Student: The target is a cold shock domain-containing protein from Escherichia coli: MEGVIKWFSEEKGYGFITATNNIDYYFHVSDIKGSLLPEKGQNAHFNAESTSKGHRAKNITLTKNNIASDNRLDFCKNCNKKSFQE

The starting antibody Fv, each chain numbered sequentially, is: VH: QVQLQQSDAELVKPGASVKISCKASGYTFTRFYMHWVKQKPEQGLEWIGYIRMKDGSTKYNEKFKGKATLTADKSSSTAYMQLNSLTSEDSAVYFCKMVGGPYWGQGTTLTVSS VL: DIVMTQSQKFMSTSLGNRVSVTCKASQNVGRDVAWFQQKPGQSPKTLIYSAALNLSGVPDRFTGSGSGTDFTLTINNVQSEDLAEYFCQQSKNGTATFGGGTKLEIK

Predicted structure:
């Protein structure tokens, strides 16, 4: 399944991916393969899992897409840098 | 697959210093915060502080400012905690844990004995 | 400082039962609560983050709930391997304090 990083907290170690079906999938940083940190607007591939607490993303691979840097730039310009939490 | 391997138990005299290590494997050490926790029997768990590996920034519980110093070596994927001016009150098991992971280090027992 | 209180120090139950471990914060911590399991002679292990979300590999019979000041870890269908001490922890503002722990015995 494919989606885009909605937000990620390095301090708390979790975040959300918005999939191409417009469903949000929560993830923990330990579910990410490789060495990249998740950033808002980054493309991701993942295995979807339905749980009693909602939709979860597992086995996450972070990739760049053709427009990810533009989305990331826009989000960074509009982000509250202090304590944005959603 | 993520493992945090801590250094061996230490027996030291009052007034000494000790440096406890926590080596990370199976995950990118520079991505996360490494936390340190003290556990004494009957007194529960106390948070000491963290080090942010991205930029080396630290945050300490006020109780441990001046007692503990957190550092890291990115090339060896190892976090360190130095404890200074040891007293019997510092005798405990010390754990490292990475942010949000399912794993803690195995613990390092520190005994301060005259 | 934010104080986390686990009012029951000991609990006893039977295999297959449901048990609830409670934790109360001295001030509003939102959903910034984690739950840990520590078996005798072992390191703590994180079960729940963000009050209610299970870490990978944690069975669905472990359920976290609550927000603000009142938090609960519920263990459904208790298994023999659930013999442990359970701790809550708040992490509001990047600092942390732990509850005193609740020891679970299985008859």
């Amino acid at each position: 399944m494919e989606g885009v990083i909605k937000w990620f907290s390095e301090e708390k170690g979790y975040g959300f991916i918005t999939a191409t079906n417009n469903i949000d999938y929560y993830f923990h940083v330990s579910d990410i393969k490789g060495s990249l940190l998740p950033e808002k607007g980054q493309n991701a591939h993942f295995n979807a899992e339905s749980t009693s607490k909602g939709h979860r993303a597992k086995n996450i691979t972070l990739t760049k897409n053709n427009i990810a840097s533009d989305n990331r730039l826009d989000f960074c310009k509009n982000c509250n840098k202090k304590s944005f939490q959603e | 697959q993520v493992q945090l391997q801590q250094s061996d138990a230490e027996l030291v005299k009052p007034g000494a210093s000790v440096k406890i290590s926590c080596k990370a494997s199976g995950y990118t050490f520079t991505r996360f915060y490494m936390h340190w926790v003290k556990q004494k029997p009957e007194q529960g768990l106390e948070w000491i502080g963290y080090i942010r590996m991205k930029d080396g920034s630290t945050k300490y519980n006020e109780k441990f400012k001046g007692k503990a110093t957190l550092t890291a070596d990115k090339s060896s994927s190892t976090a360190y905690m130095q404890l200074n001016s040891l007293t019997s009150e510092d005798s405990a098991v010390y754990f490292c844990k990475m942010v949000g992971g399912p794993y803690w280090g195995q613990g390092t027992t520190l005994t301060v004995s005259s | 400082d934010i104080v986390m209180t686990q009012s029951q120090k000991f609990m006893s139950t039977s295999l297959g039962n449901r048990v609830s471990v409670t934790c109360k914060a001295s001030q509003n911590v939102g959903r910034d609560v984690a739950w840990f399991q520590q078996k005798p002679g072992q390191s703590p292990k994180t079960l729940i983050y963000s009050a209610a979300l299970n870490l990978s590999g944690v069975p669905d019979r472990f359920t976290g709930s609550g927000s603000g000041t009142d938090f609960t870890l519920t263990i459904n269908n208790v298994q023999s391997e659930d013999l442990a001490e359970y701790f809550c922890q708040q992490s509001k503002n990047g600092t942390a304090t732990f509850g005193g722990g609740t020891k679970l015995e299985i008859k």

Tutor: Every structure and binding effect here is a computed estimate, not a measurement.

Student: With H: and L: marking antibody chains and target residues unprefixed, does L:D32S+L:Y49G+L:L55Q improve recognition? L:D32 salt-bridges K12, L:Y49 contacts Y14 and H28, and L:L55 contacts H28.

Tutor: No, predicted recognition worsens, with no reliable pose. Losing a charge pair and hydrophobic packing together may explain it.

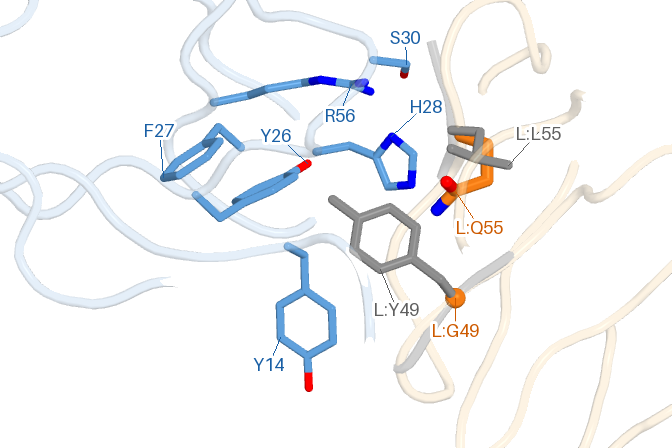
L:L55Q and L:Y49G near Y14 and H28, with old side chains gray, new ones orange and target residues blue. Only one of the repeated predictions is pictured each time, with dashes for its possible hydrogen bonds; some don't hold up in repeat predictions, and the text doesn't count them.

Student: Up, down or flat for H:K54E+H:G101Y+L:A52F? H:K54 has no steady contact, H:G101 grazes H28, and L:A52 contacts K53.

Tutor: Predicted binding goes down. Placement becomes uncertain; perhaps the added rings crowd the interface.

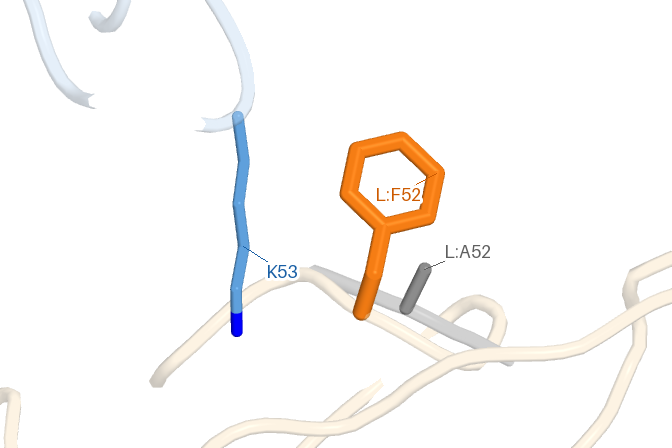
L:A52F beside K53.

Student: Verdict on H:Y27A+H:Y50F+L:A52I? H:Y27 lacks steady contacts, H:Y50 brushes E11, and L:A52 meets K53.

Tutor: Predicted beneficial, so this becomes the parent sequence. H:A27 grazes S35 and H:F50 still brushes E11. L:I52 reaches K53, F84 and E86, while L:L53 gains F84, suggesting that extra hydrophobic packing helps.

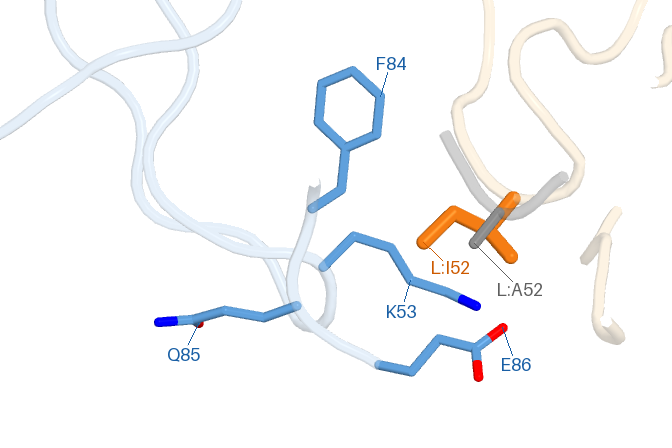
L:A52I with K53, F84 and E86.

Student: Is L:I52R+L:L53I+L:N93D a poorer binder? L:I52 has those contacts, L:L53 lies against Y26, K53 and F84, and L:N93 grazes E11.

Tutor: Yes, far poorer in prediction, without a dependable pose. Arginine near K53 and aspartate near E11 could both meet repulsion.

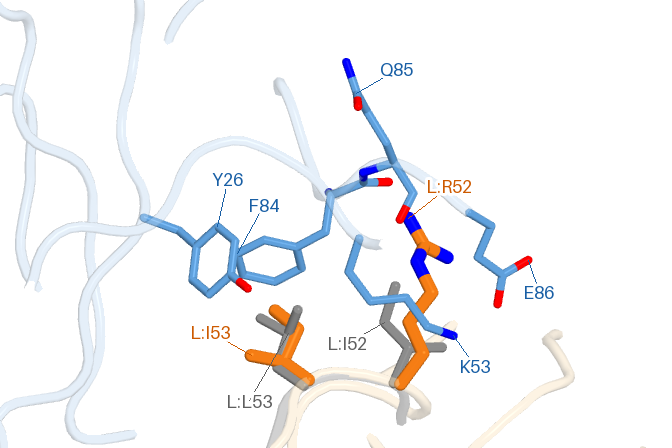
L:I52R and L:L53I near Y26, K53 and F84.

Student: What does H:A27T+H:R31E+L:S56N do to the complex? H:A27 grazes S35, H:R31 salt-bridges E10 and E39, and L:S56 hydrogen-bonds to D31 and R56.

Tutor: It is predicted to weaken it, leaving the pose unresolved. Glutamate facing two target glutamates is the likeliest cause.

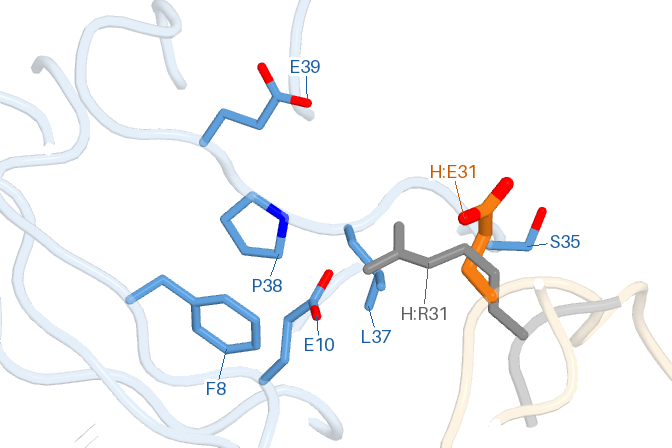
H:R31E near E10, L37 and E39.

Student: Does H:F29Y+H:G100P+H:G101H+H:P102E improve recognition? H:F29 has no steady contact, both glycines graze H28, and H:P102 contacts S30.

Tutor: Yes, predicted recognition improves, and this candidate becomes the parent sequence. The pose shifts: H:P100 rests against E10, G13, V29 and L37, H:Y29 and H:H101 hydrogen-bond to S35, and H:E102 skims H28. H:R31 loses its E39 bridge. Replacing the glycines plausibly stiffens CDR-H3 and fills space.

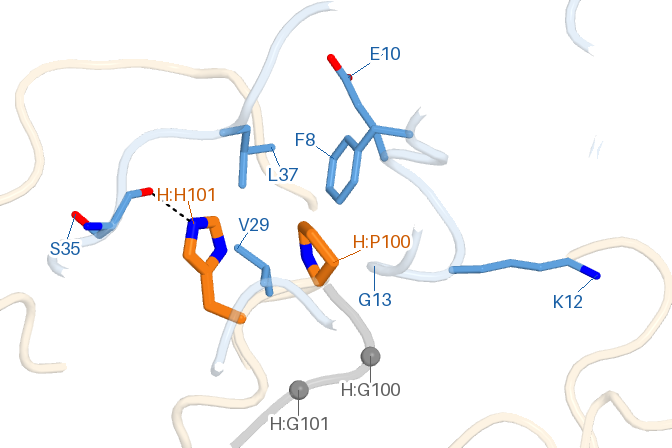
H:G100P and H:G101H near V29, S35 and L37, with the poses superimposed.

Student: Up, down or flat for H:Y29R+H:K54E+L:I52L? H:Y29 bonds to S35, H:K54 lacks steady contacts, and L:I52 touches K53 and E86.

Tutor: Predicted flat, so the parent sequence stays. H:R29 only grazes L36 and H:E54 stays free. L:L52's backbone bond to K53 and a salt bridge from H:R52 to E10 may compensate.

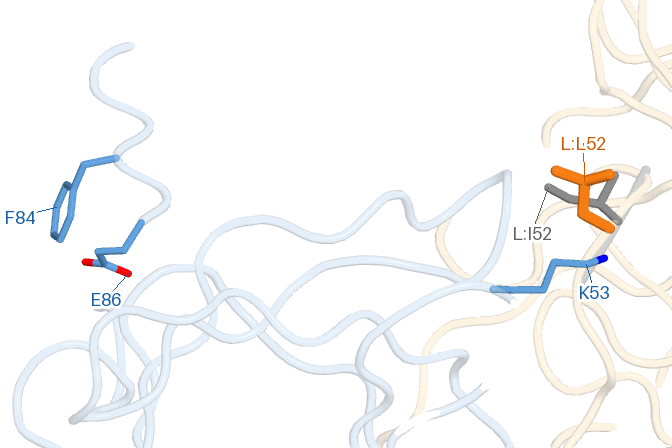
L:I52L with K53, F84 and E86.

Student: Verdict on H:R31L+H:P100L+L:S50V+L:S56E? H:R31 pairs with E10, H:P100 sits against G13 and V29, L:S50 brushes Y14 and F84, and L:S56 contacts S30 and D31.

Tutor: Strongly detrimental in prediction, with no trustworthy pose. Losing the salt bridge, disturbing the proline's fit and putting glutamate beside D31 could all contribute.

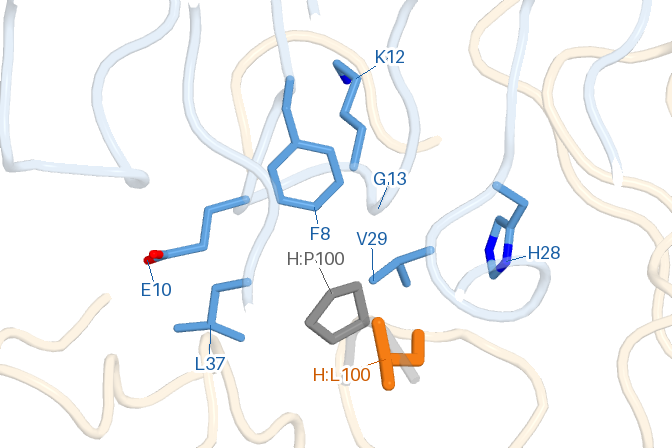
H:P100L near G13, V29 and L37.

Student: Is H:Y29F+L:R31N+L:L55F+L:S56I a poorer binder? H:Y29 bonds to S35, L:R31 grazes F84 and E86, L:L55 contacts H28, and L:S56's backbone bonds to S30.

Tutor: Yes, it is predicted to be much poorer. H:F29 keeps packing but loses the bonds, L:N31 lacks steady contacts, and L:F55 adds S30. L:I56 loses the S30 bond and D31 contact, suggesting that this polar spot favors serine.

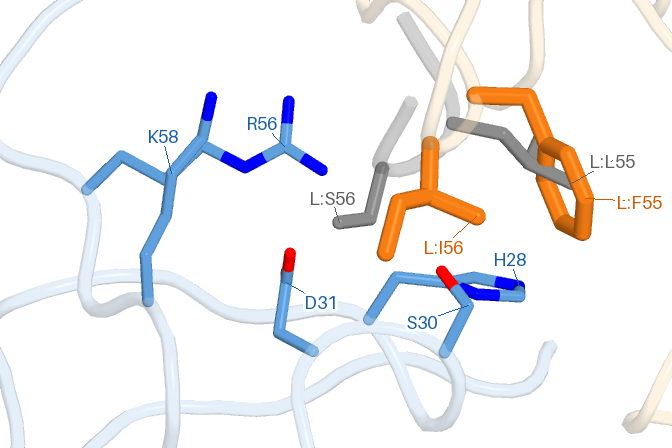
L:S56I and L:L55F near H28, S30 and D31.

Student: What does H:R31G+H:K54N+L:S50R do to the complex? H:R31 holds E10 and the L37 and P38 backbone, H:K54 is free, and L:S50 brushes Y14 and F84.

Tutor: The predicted complex weakens greatly. H:G31 merely skims E10 and L37, H:N54 stays free, and L:R50 leans on Y14. H:R52 picks up E10, apparently without making up for H:R31.

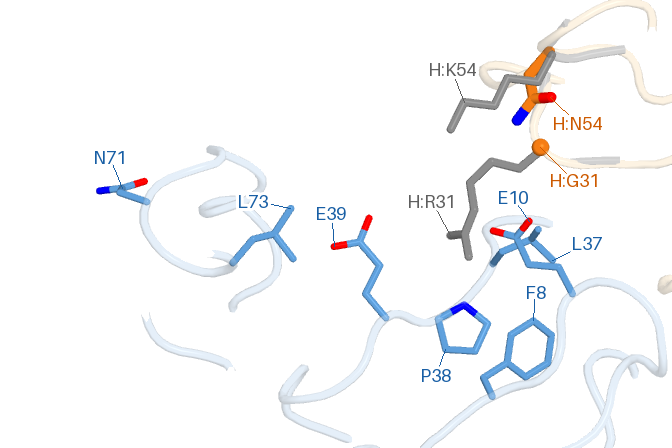
H:R31G and H:K54N with E10, L37 and P38.

Student: Does H:Y29N+L:Y49R+L:L53I+L:N54L improve recognition? H:Y29 bonds to S35, L:Y49 contacts Y14 and H28, L:L53 meets Y26, K53 and F84, and L:N54's backbone bonds to R56.

Tutor: No, predicted recognition worsens sharply. H:N29 loses S35, L:I53 moves to Y14 and H28, and L:L54 keeps the backbone bond. L:R49 only grazes E11, K12 and H28; its charge may sit badly beside K12.

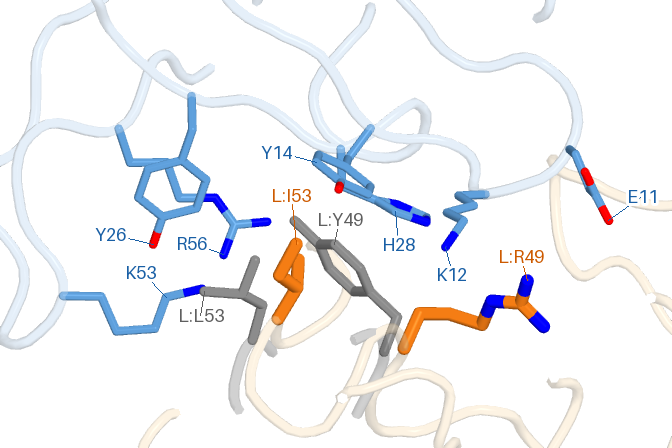
L:L53I and L:Y49R near K12, Y14, Y26 and H28.

Student: Up, down or flat for H:A27Y+H:Y29F+H:H101G+H:E102P? H:A27 is free, H:Y29 and H:H101 bond to S35, and H:E102 skims H28.

Tutor: Far down, in prediction. The pose shifts, with H:Y27 and H:G101 making glancing contacts, H:F29 nothing steady, and H:P102 meeting H28 and S30. The S35 bonds vanish and H:P100 leaves G13, so that proline seems to need its neighbors.

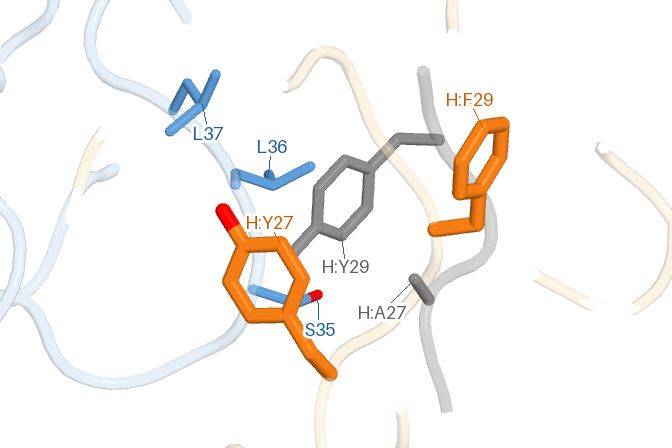
H:Y29F and H:A27Y near S35, L36 and L37.

Student: Verdict on H:R52F+H:P100L+L:D32M? H:R52 has no steady contact, H:P100 sits against G13 and V29, and L:D32 pairs with K12.

Tutor: Predicted to be very detrimental, with uncertain placement. Methionine cannot form the salt bridge, and leucine may again fit poorly at H:100.

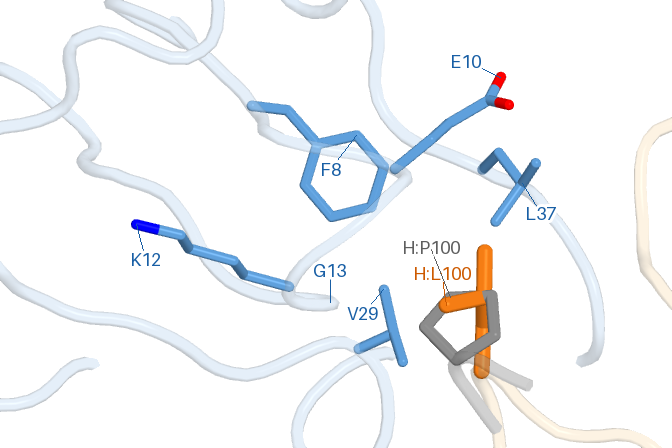
H:P100L near G13, V29 and L37.

Student: Is H:K54S+L:R31N+L:Y49V a poorer binder? H:K54 is free, L:R31 grazes F84 and E86, and L:Y49 contacts Y14 and H28.

Tutor: No, it is a better predicted binder and becomes the parent sequence. H:S54 stays free, L:N31 bonds to K81's backbone, and H:R52 pairs with E10. L:V49 only brushes K12 and H28, perhaps making room for L:L53, which gains Y14 and H28. H:Y29 loses its S35 bonds, so they appear dispensable.

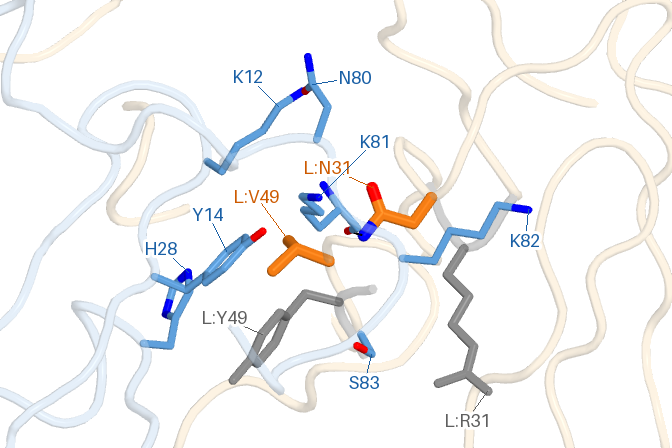
L:Y49V and L:R31N with Y14, H28 and K81.

Student: What does H:Y33N+H:F50Y+L:K92L do to the complex? H:Y33 grazes E10 and E11; the others lack steady contacts.

Tutor: It strengthens the predicted complex, and is carried forward. No new side chain steadily touches the target, so direct contacts don't explain it. Elsewhere, H:G26 and H:T30 gain bonds to S35, while H:R52 releases E10.

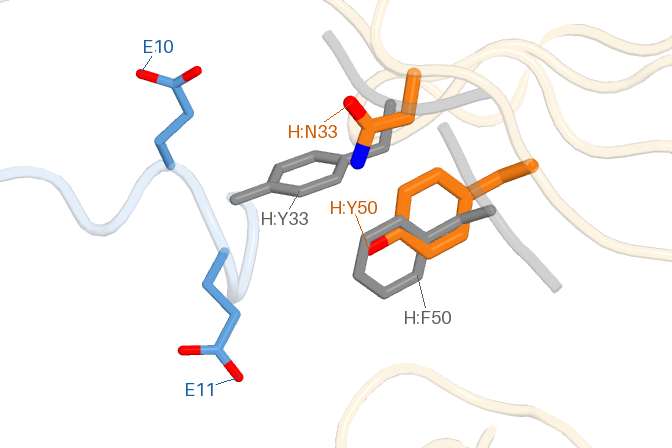
H:Y33N and H:F50Y near E10 and E11.

Student: Does H:Y29F+H:T30A+H:H101K+L:L55D improve recognition? H:Y29 grazes L36, H:T30 and H:H101 bond to S35, and L:L55 contacts H28.

Tutor: No, predicted recognition is far worse, with no credible pose. Disrupting the S35 bonds and putting a charge in place of leucine could both hurt.

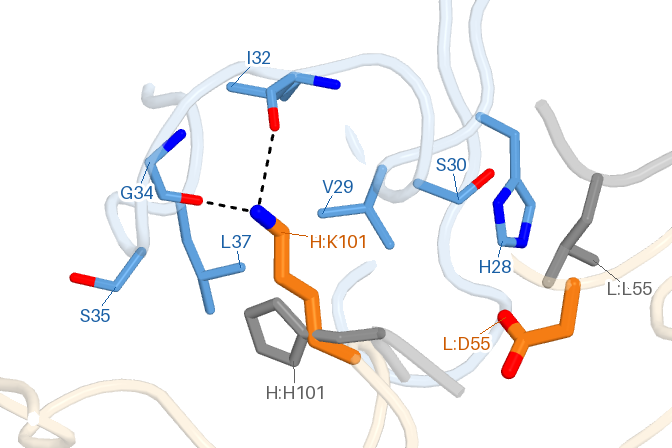
H:H101K and L:L55D near H28, S35 and L37.

Student: Which candidate is best overall?

Tutor: The one that adds H:Y33N+H:F50Y+L:K92L, with a confident modelled interface and far better predicted binding than the start: VH: QVQLQQSDAELVKPGASVKISCKASGATYTRFNMHWVKQKPEQGLEWIGYIRMSDGSTKYNEKFKGKATLTADKSSSTAYMQLNSLTSEDSAVYFCKMVPHEYWGQGTTLTVSS VL: DIVMTQSQKFMSTSLGNRVSVTCKASQNVGNDVAWFQQKPGQSPKTLIVSAILNLSGVPDRFTGSGSGTDFTLTINNVQSEDLAEYFCQQSLNGTATFGGGTKLEIK

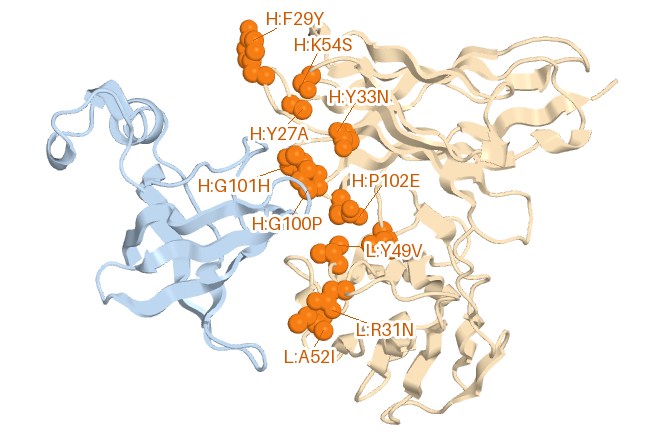
The final complex, target pale blue and binder pale orange, with side chains differing from the start as orange spheres.

Student: What does this target want from a binder?

Tutor: The predictions favor complementary charges: H:R31 for E10 and L:D32 for K12. They favor compact H:P100 against G13 and V29, and hydrogen bonds to the S35 loop from H:T30, H:H101 and H:G26's backbone. In CDR-L2, they favor leucines at L:53 and L:55 against Y14, Y26 and H28, with smaller L:V49 nearby, small polar L:S56 at S30 and D31, and L:54's backbone bonding to R56.

They argue against removing those charges, placing like charges together, adding charge at hydrophobic contacts, or enlarging H:100 or L:56. Since every candidate combines substitutions, each residue's individual role remains an inference.